The target is protein NATD1 from Bdelloidea, or possibly one domain of it: MEVIHDQLNQEFKIELDKSTSDKAYLSYEYQGDTIDFQHTFVPSKYRGQGIAEKLVQNALSYVDNESSIKRIIPSCSYVANFLLTKAPQYARYLKK

The starting binder is an antibody Fv: VH: QITLKESGPTLVKPTQTLTLTCTVSGFSLTKYDVHWIRQPPGKALEWLGVIQDVGVPLYNAAFMSRLTITKDNSKNQVVLTMNNMDPVDTATYYCARDSNTSWYFEYWGQGTLVTVSS VL: DIQMTQSPSSLSASVGDRVTITCKASQDLGNALAWYQQKPGKAPKLLIYDATSRHTGVPDRFSGSGYGTDFTFTISSLQPEDIATYFCQQYEYLPLTFGQGTKLEIK

In silico complex, binder last:
Amino acid sequence: MEVIHDQLNQEFKIELDKSTSDKAYLSYEYQGDTIDFQHTFVPSKYRGQGIAEKLVQNALSYVDNESSIKRIIPSCSYVANFLLTKAPQYARYLKK
Amino acid sequence: QITLKESGPTLVKPTQTLTLTCTVSGFSLTKYDVHWIRQPPGKALEWLGVIQDVGVPLYNAAFMSRLTITKDNSKNQVVLTMNNMDPVDTATYYCARDSNTSWYFEYWGQGTLVTVSS
Amino acid sequence: DIQMTQSPSSLSASVGDRVTITCKASQDLGNALAWYQQKPGKAPKLLIYDATSRHTGVPDRFSGSGYGTDFTFTISSLQPEDIATYFCQQYEYLPLTFGQGTKLEIK
Repeated sequence: MEVIHDQLNQEFKIELDKSTSDKAYLSYEYQGDTIDFQHTFVPSKYRGQGIAEKLVQNALSYVDNESSIKRIIPSCSYVANFLLTKAPQYARYLKK
Repeated sequence: QITLKESGPTLVKPTQTLTLTCTVSGFSLTKYDVHWIRQPPGKALEWLGVIQDVGVPLYNAAFMSRLTITKDNSKNQVVLTMNNMDPVDTATYYCARDSNTSWYFEYWGQGTLVTVSS
Repeated sequence: DIQMTQSPSSLSASVGDRVTITCKASQDLGNALAWYQQKPGKAPKLLIYDATSRHTGVPDRFSGSGYGTDFTFTISSLQPEDIATYFCQQYEYLPLTFGQGTKLEIK
């Protein structure tokens, strides 16, 4: 499963089933030099397969490679928890 | 003129929920983060969590399952709720404001001792 | 979680002595380390931030040094009012973590 960064719709997504248009996604909004991760969604039949983790890991990797992004707001509780427990090396982005 | 002050019960029974209020003055909760930090008697300080200026909380994973931090910007109040208290949670509880650029603490409340016992 | 280890756990010194306290981190902090003074029954007081910077109003006898994992706090000439517990705090990683403290007494 490949993570697609859809910059036009401001989301990281995985297309799960072509016939049903099922997808998992992590949506965001920009505010100046800040990225606000707002929603993480995985369809119920695909949960427990590490899909949300893969979305967040790809999103954080993107942020780390973008010099224009200075701060993360983790409005999504999944992203907030992930930063605290699984990706503490990115904690510097939570600082103002 | 920057102040923080903790208020709430000083004695809680095991299994009960602790609620503490931090009342702030001299700064806006819309511009600064407020943290909760506790100190068990004779032990190191433990960071519990923060409520950010934008209203998003961050919690220490060790407490996250029973901890909630909220605020009311217009009342200058930050509220700590901790469920299922145990005697090991006996500590002095502080609220503190960071420097706004990094997570070191320039201003502290006086602290309130919360004892958990039957 | 980042472990902060202070040495020594307690210390006795005479007025006028140079006092040195160390703090070691389990991971590289860069300069993201603060030092606090805490007197009995009182809230902590910030002395040093960013490893070496003195907070406003802190006397010149207090200084900090170090970078990465090894940090030192120094009182150049101990005064009677410096009786307190001193501890470090890292702020490079969440959760924020504190040293266990060094209790300083005057002989």

The site spans a target strand (Arg71 to Pro74), a largely helical stretch (Ala80 to Leu94) and the terminal Lys95 and Lys96. At the start, acidic binder residues pair with the target's arginine and lysines, while nonpolar ones cover its Ile73, Pro74, Leu84 and Leu94. Numbering is sequential along each chain, with no antibody scheme applied. All structures and binding outcomes here are computed predictions, not measurements.

## Design 1

Are light-chain Tyr93 to Thr and Leu94 to His predicted to hurt binding?

Result: Yes, predicted binding suffers relative to the start. Light-chain Leu94 rests against target Leu84, while the tyrosine only grazes target Pro88. The variant cannot be placed reliably. Polar histidine may suit that oily surface poorly, but either mutation could be responsible.

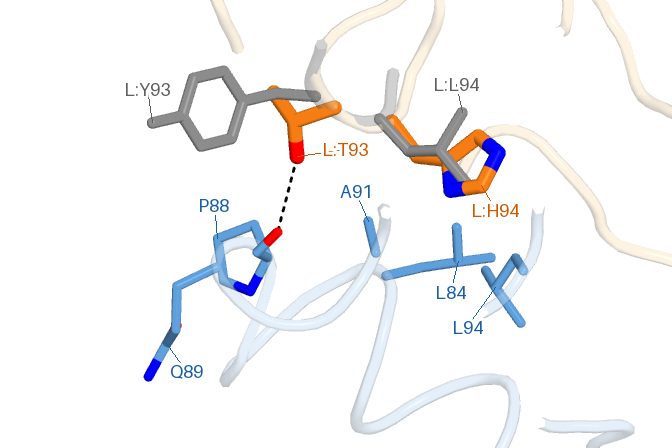
Light-chain Tyr93 to Thr and Leu94 to His near target Leu84 and Pro88, with old side chains gray, new ones orange and target residues blue. Here and below, any dashes link polar atoms that lie close in one sampled model; only those that persist from model to model count as bonds in the text.

## Design 2

Do heavy-chain Gln52 to Trp and Asp53 to Tyr improve or spoil predicted binding?

Result: They are predicted to spoil it. Asp53 forms salt bridges with target Arg71 and Lys96, and Gln52 makes only faint contact. With the aromatics, no dependable pose emerges, plausibly because they add bulk and remove a complementary charge.

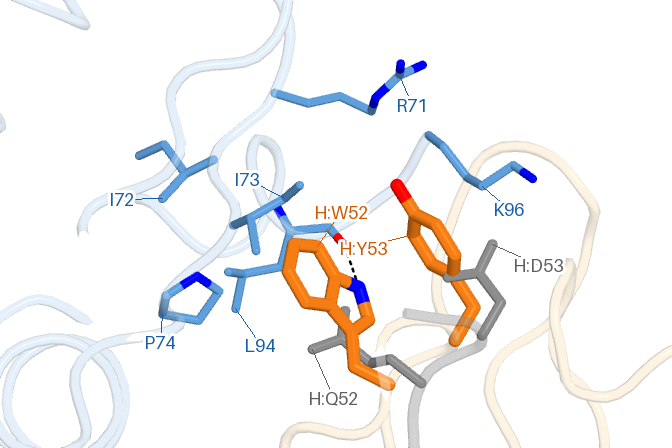
Heavy-chain Gln52 to Trp and Asp53 to Tyr near target Arg71, Pro74 and Lys96.

## Design 3

Is predicted binding lost with heavy-chain Thr101 to Glu and light-chain Tyr93 to Phe?

Result: No, predicted binding is about the same, so the start remains the best design so far. Thr101 skims the target's terminal lysines, and glutamate finds no steady partner. Phenylalanine brushes target Pro88 as tyrosine does, suggesting the hydroxyl matters little here.

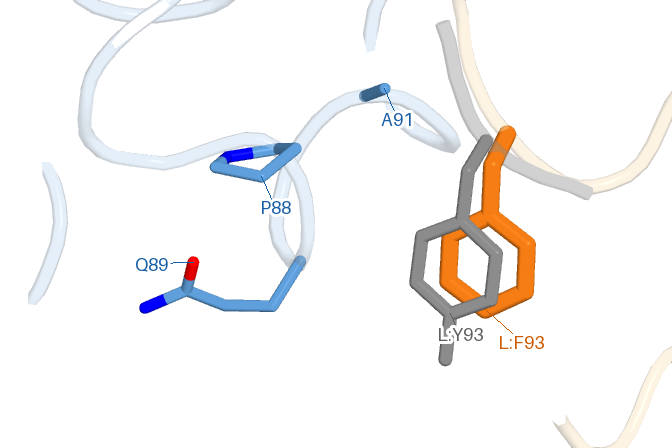
Light-chain Tyr93 to Phe near target Pro88, Gln89 and Ala91.

## Design 4

Which better describes the variant with heavy-chain Asn100 to Glu and light-chain Gly30 to Arg: a stronger predicted binder, or a weaker one?

Result: A stronger predicted binder, and both mutations carry forward. Asn100 hydrogen-bonds to target Lys96, whereas glutamate hardly reaches it. Neither residue at light-chain position 30 makes steady contact.

Elsewhere, heavy-chain Gln52 gains a hydrogen bond to target Arg71, and heavy-chain Val56 extends onto target Ile73 and Ser75. Losses include the salt bridge from heavy-chain Asp53 to target Arg71. Longer-range attraction between glutamate and the lysines may help, but neither mutation can be credited alone.

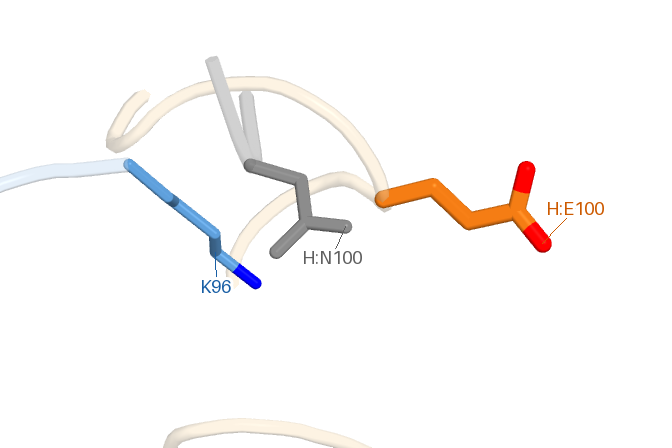
Heavy-chain Asn100 to Glu near target Lys96.

## Design 5

How does predicted affinity change with heavy-chain Asp98 to Thr and Ser99 to Phe?

Result: Predicted affinity falls sharply. In the best design so far, Asp98 holds target Lys96 by a salt bridge and Ser99 by a backbone hydrogen bond. The variant has no trustworthy pose, perhaps because the charge is gone or the ring distorts the loop.

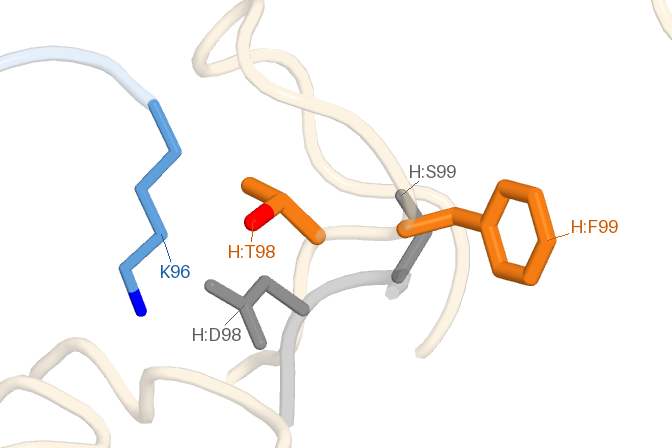
Heavy-chain Asp98 to Thr and Ser99 to Phe near target Lys96.

## Design 6

With heavy-chain Tyr59 to Asp, would you expect a stronger or weaker binder?

Result: Weaker, by prediction. Either side chain at this CDR-H2 position only grazes target Leu84. The cost may be indirect: heavy-chain Ser99 and Trp103 lose their hold on target Lys96, although heavy-chain Asp53 regains target Arg71.

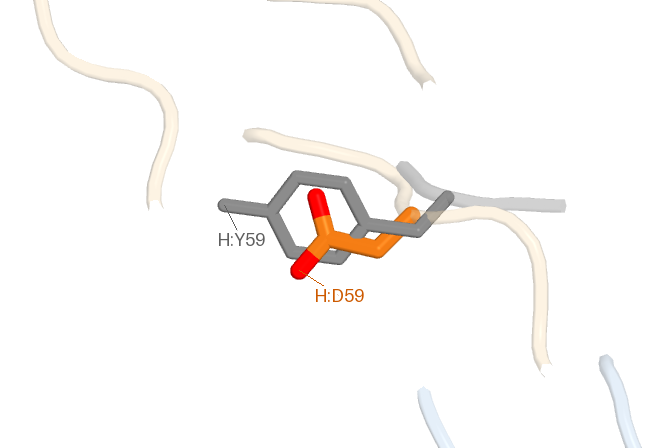
Heavy-chain Tyr59 to Asp, with no target residue close enough to draw.

## Design 7

Are heavy-chain Trp103 to Leu and light-chain Glu92 to Asp predicted to hurt binding?

Result: No, they are predicted to help, and both are kept. In CDR-H3, tryptophan lies against target Lys95 and Lys96; the smaller leucine settles against target Ala91, Leu94 and Lys95. Glu92 has a salt bridge and a backbone hydrogen bond to target Lys95, and aspartate gives up both.

The pose shifts. Heavy-chain Asp33 trades target Lys96 for salt bridges with Arg71 and Lys95, and heavy-chain Trp47 meets target Leu84. This reseating may explain the gain, though the two mutations' shares are unknown.

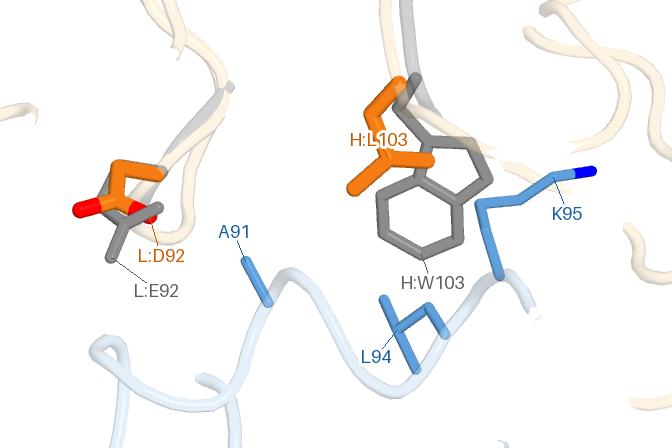
Heavy-chain Trp103 to Leu and light-chain Glu92 to Asp near target Ala91, Leu94 and Lys95, with the old binder laid onto the new pose.

## Design 8

Does heavy-chain Gln52 to Leu improve or spoil predicted binding?

Result: It seems to do neither in the prediction, and is not kept. Both side chains lightly touch target Ile73, Pro74 and Leu94. Heavy-chain Met64 gains contact with target Asn81 while heavy-chain Asp33 loses target Arg71, changes that may offset each other.

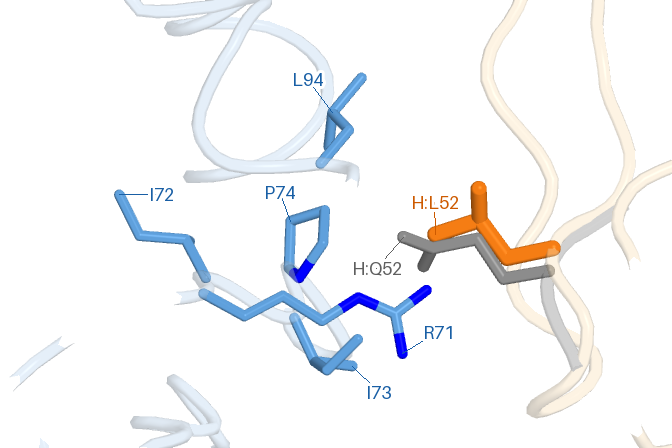
Heavy-chain Gln52 to Leu near target Arg71, Ile73, Pro74 and Leu94.

## Design 9

Is predicted binding lost with heavy-chain Tyr59 to Asp, now made on Design 7?

Result: No, predicted binding improves, and the mutation carries forward. Both residues again only graze target Leu84, and heavy-chain Leu58 loses target Ala80, so the contacts do not explain the gain. The contrast with Design 6 shows that a mutation's effect can depend on its background.

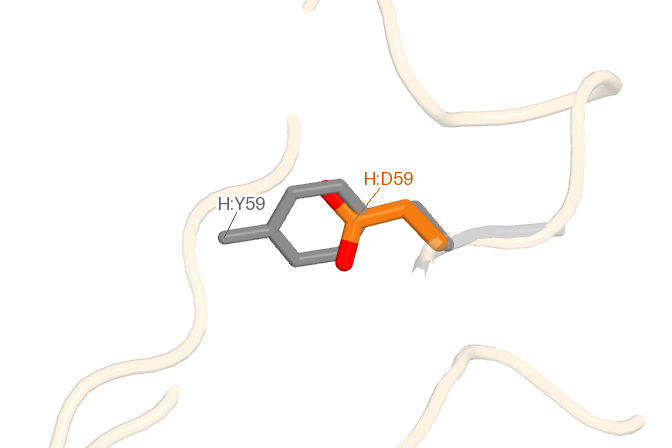
Heavy-chain Tyr59 to Asp, with no target residue near enough to show.

## Design 10

Which better describes the heavy-chain Val56 to Ser variant: a stronger predicted binder than the best design so far, or a weaker one?

Result: A weaker predicted binder. Valine, in CDR-H2, covers target Ile73, Pro74 and Ser75. Serine instead hydrogen-bonds to target Ser75, which apparently does not repay the lost nonpolar contact.

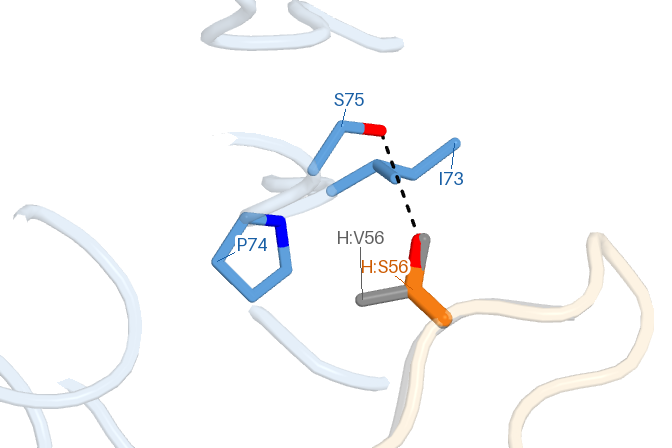
Heavy-chain Val56 to Ser near target Ile73, Pro74 and Ser75.

## Design 11

How does predicted affinity change with heavy-chain Glu100 to Asp and light-chain Asp92 to Gln?

Result: Predicted affinity falls. Both positions keep their marginal contacts, offering no direct explanation. The cause may lie elsewhere, as heavy-chain Val56 leaves target Ile73 and light-chain Leu94 leaves target Leu83.

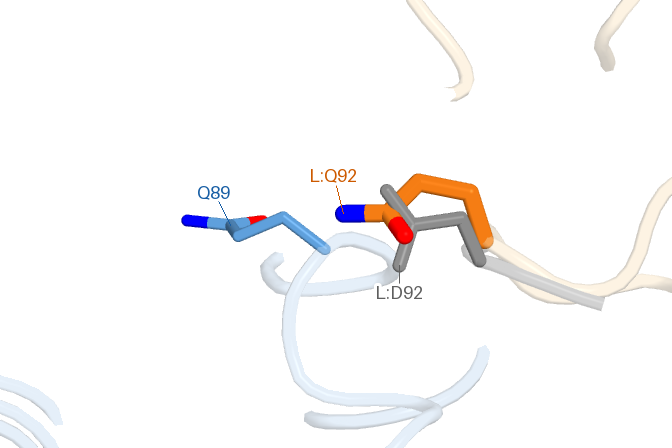
Light-chain Asp92 to Gln near target Gln89.

## Design 12

With heavy-chain Leu103 to Gly and light-chain Tyr93 to Trp, would you expect a stronger or weaker binder?

Result: Far weaker, by prediction, with no reliable placement. Glycine removes the side chain covering target Ala91, Leu94 and Lys95. Tyr93 by now lies against target Pro88 and Gln89, where tryptophan may be too large.

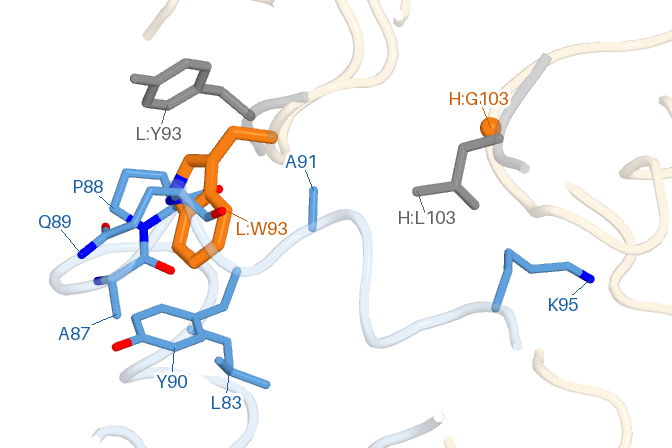
Heavy-chain Leu103 to Gly and light-chain Tyr93 to Trp near target Pro88, Gln89, Ala91 and Lys95, with the variant laid onto the earlier pose.

## Design 13

Are heavy-chain Asp53 to Leu and light-chain Leu94 to Ile predicted to hurt binding?

Result: Yes, predicted binding suffers greatly, and the pose becomes uncertain. Leucine cannot replace the aspartate's salt bridge to target Arg71. Light-chain Leu94 nestles among target Leu83, Leu84, Pro88, Ala91 and Leu94, with a backbone hydrogen bond to the proline. Isoleucine branches nearer the backbone and might disturb that fit.

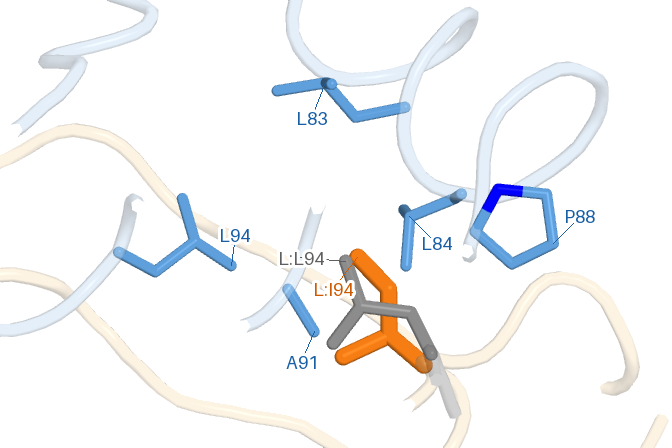
Light-chain Leu94 to Ile near target Leu83, Leu84, Pro88, Ala91 and Leu94.

## Design 14

Do heavy-chain Leu103 to Ile and light-chain Tyr93 to Trp improve or spoil predicted binding?

Result: They are predicted to spoil it badly, leaving no convincing pose. Isoleucine is as nonpolar as leucine but may fit target Ala91, Leu94 and Lys95 differently. Since Design 12 shares the tryptophan, a poor fit at target Pro88 and Gln89 could also explain both losses.

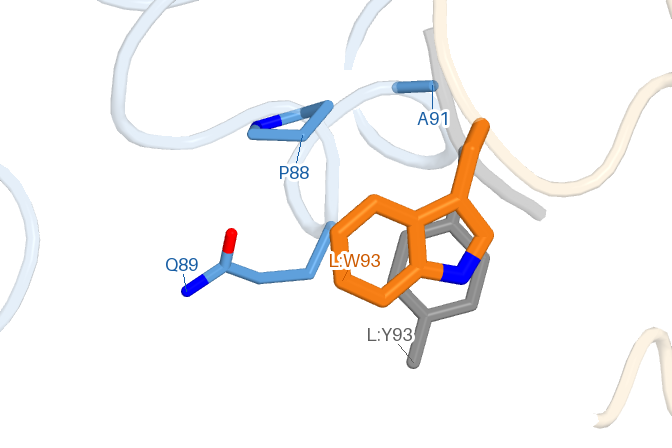
Light-chain Tyr93 to Trp near target Pro88, Gln89 and Ala91.

## Design 15

Is predicted binding lost with heavy-chain Leu103 to Asp and light-chain Asp92 to Leu?

Result: Yes, predicted binding declines steeply, and the variant cannot be positioned with confidence. Burying a charge where leucine meets target Ala91 and Leu94 is probably costly. Asp92 only skims the target, but its replacement may also contribute.

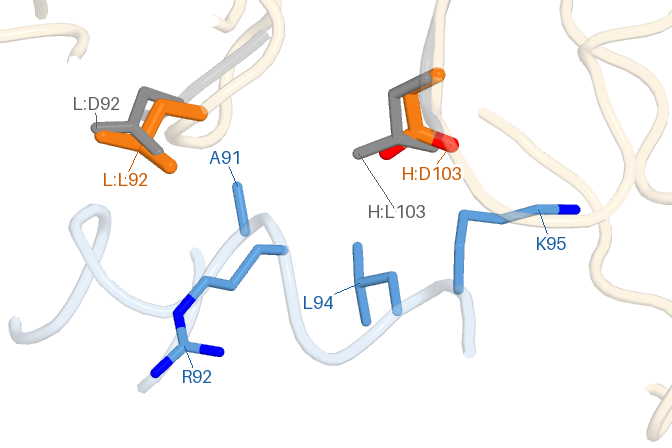
Heavy-chain Leu103 to Asp and light-chain Asp92 to Leu near target Ala91, Arg92, Leu94 and Lys95, with the variant laid onto the earlier pose.

## Design 16

Which better describes the variant with heavy-chain Asp53 to Phe and Leu103 to Met: a stronger predicted binder, or a weaker one?

Result: A much weaker predicted binder. Phenylalanine leans on target Arg71 and Ile73 but forfeits the salt bridge. Methionine keeps target Leu94 and Lys95 yet misses Ala91, and several other nonpolar contacts lapse. Hydrophobic bulk seems a poor substitute for matched charge and shape.

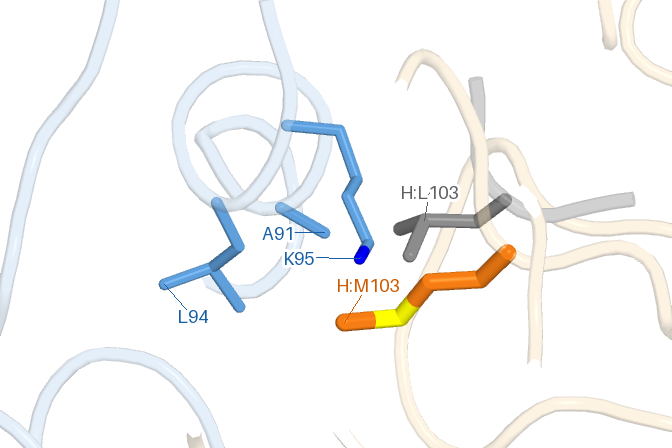
Heavy-chain Leu103 to Met near target Ala91, Leu94 and Lys95.

## Design 17

How does predicted affinity change with heavy-chain Asp33 to Met and light-chain Tyr93 to Arg?

Result: Predicted affinity plunges, and no dependable pose remains. Methionine cannot form the aspartate's salt bridges to target Arg71 and Lys95. Arginine replaces the ring lying on target Pro88 and Gln89 and adds positive charge near a basic site. Either could be damaging.

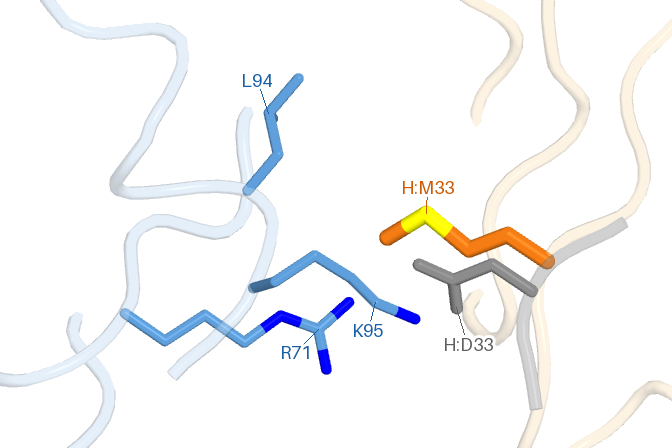
Heavy-chain Asp33 to Met near target Arg71, Leu94 and Lys95.

## Design 18

With heavy-chain Thr101 to Asp and light-chain Tyr93 to Gln, would you expect a stronger or weaker binder?

Result: Weaker, by prediction. Aspartate, like threonine, scarcely reaches the target lysines, and glutamine keeps tyrosine's contacts with target Pro88 and Gln89. Looser packing elsewhere, at target Ile73, Leu83 and Ala91, may account for the decline.

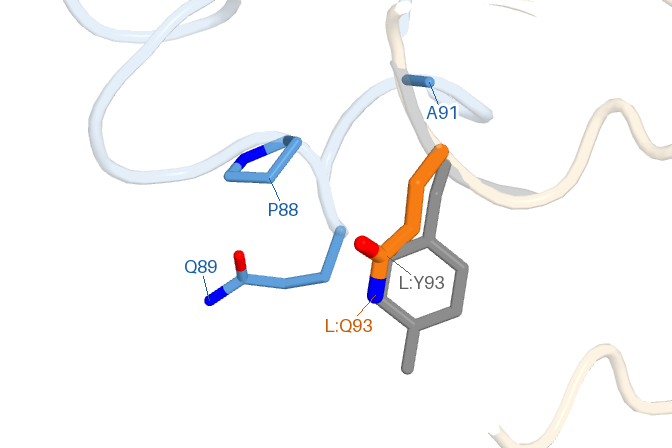
Light-chain Tyr93 to Gln near target Pro88, Gln89 and Ala91.

## What the predictions favor

The best overall is Design 9: VH: QITLKESGPTLVKPTQTLTLTCTVSGFSLTKYDVHWIRQPPGKALEWLGVIQDVGVPLDNAAFMSRLTITKDNSKNQVVLTMNNMDPVDTATYYCARDSETSLYFEYWGQGTLVTVSS VL: DIQMTQSPSSLSASVGDRVTITCKASQDLRNALAWYQQKPGKAPKLLIYDATSRHTGVPDRFSGSGYGTDFTFTISSLQPEDIATYFCQQYDYLPLTFGQGTKLEIK

It carries heavy-chain Tyr59 to Asp, Asn100 to Glu and Trp103 to Leu, with light-chain Gly30 to Arg and Glu92 to Asp. Its interface is confidently modelled, and its predicted binding is far better than the start's.

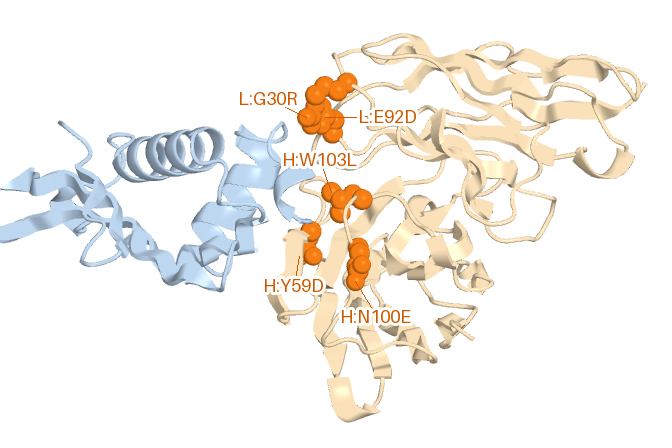
The whole final complex, with the target pale blue, the binder pale orange and side chains that differ from the start as orange spheres.

The predictions favor acidic side chains at heavy-chain positions 33, 53 and 98, facing target Arg71 and Lys95. They also favor well-fitted nonpolar residues: heavy-chain Val54, Val56 and Leu58 along the target strand, and heavy-chain Leu103 and light-chain Leu94 against the helical patch. Light-chain Tyr93 covers target Pro88 and Gln89, while heavy-chain framework residues Trp47 and Met64 meet target Leu84.

They argue against removing those acids, making the nonpolar contacts polar, or replacing the two fitted leucines and the tyrosine, although most of this evidence comes from paired mutations. Added positive charge also deserves caution, since light-chain Arg30 sits close to target Arg92 and is never tested alone. Peripheral positions such as heavy-chain 59 are worth retesting whenever the pose shifts.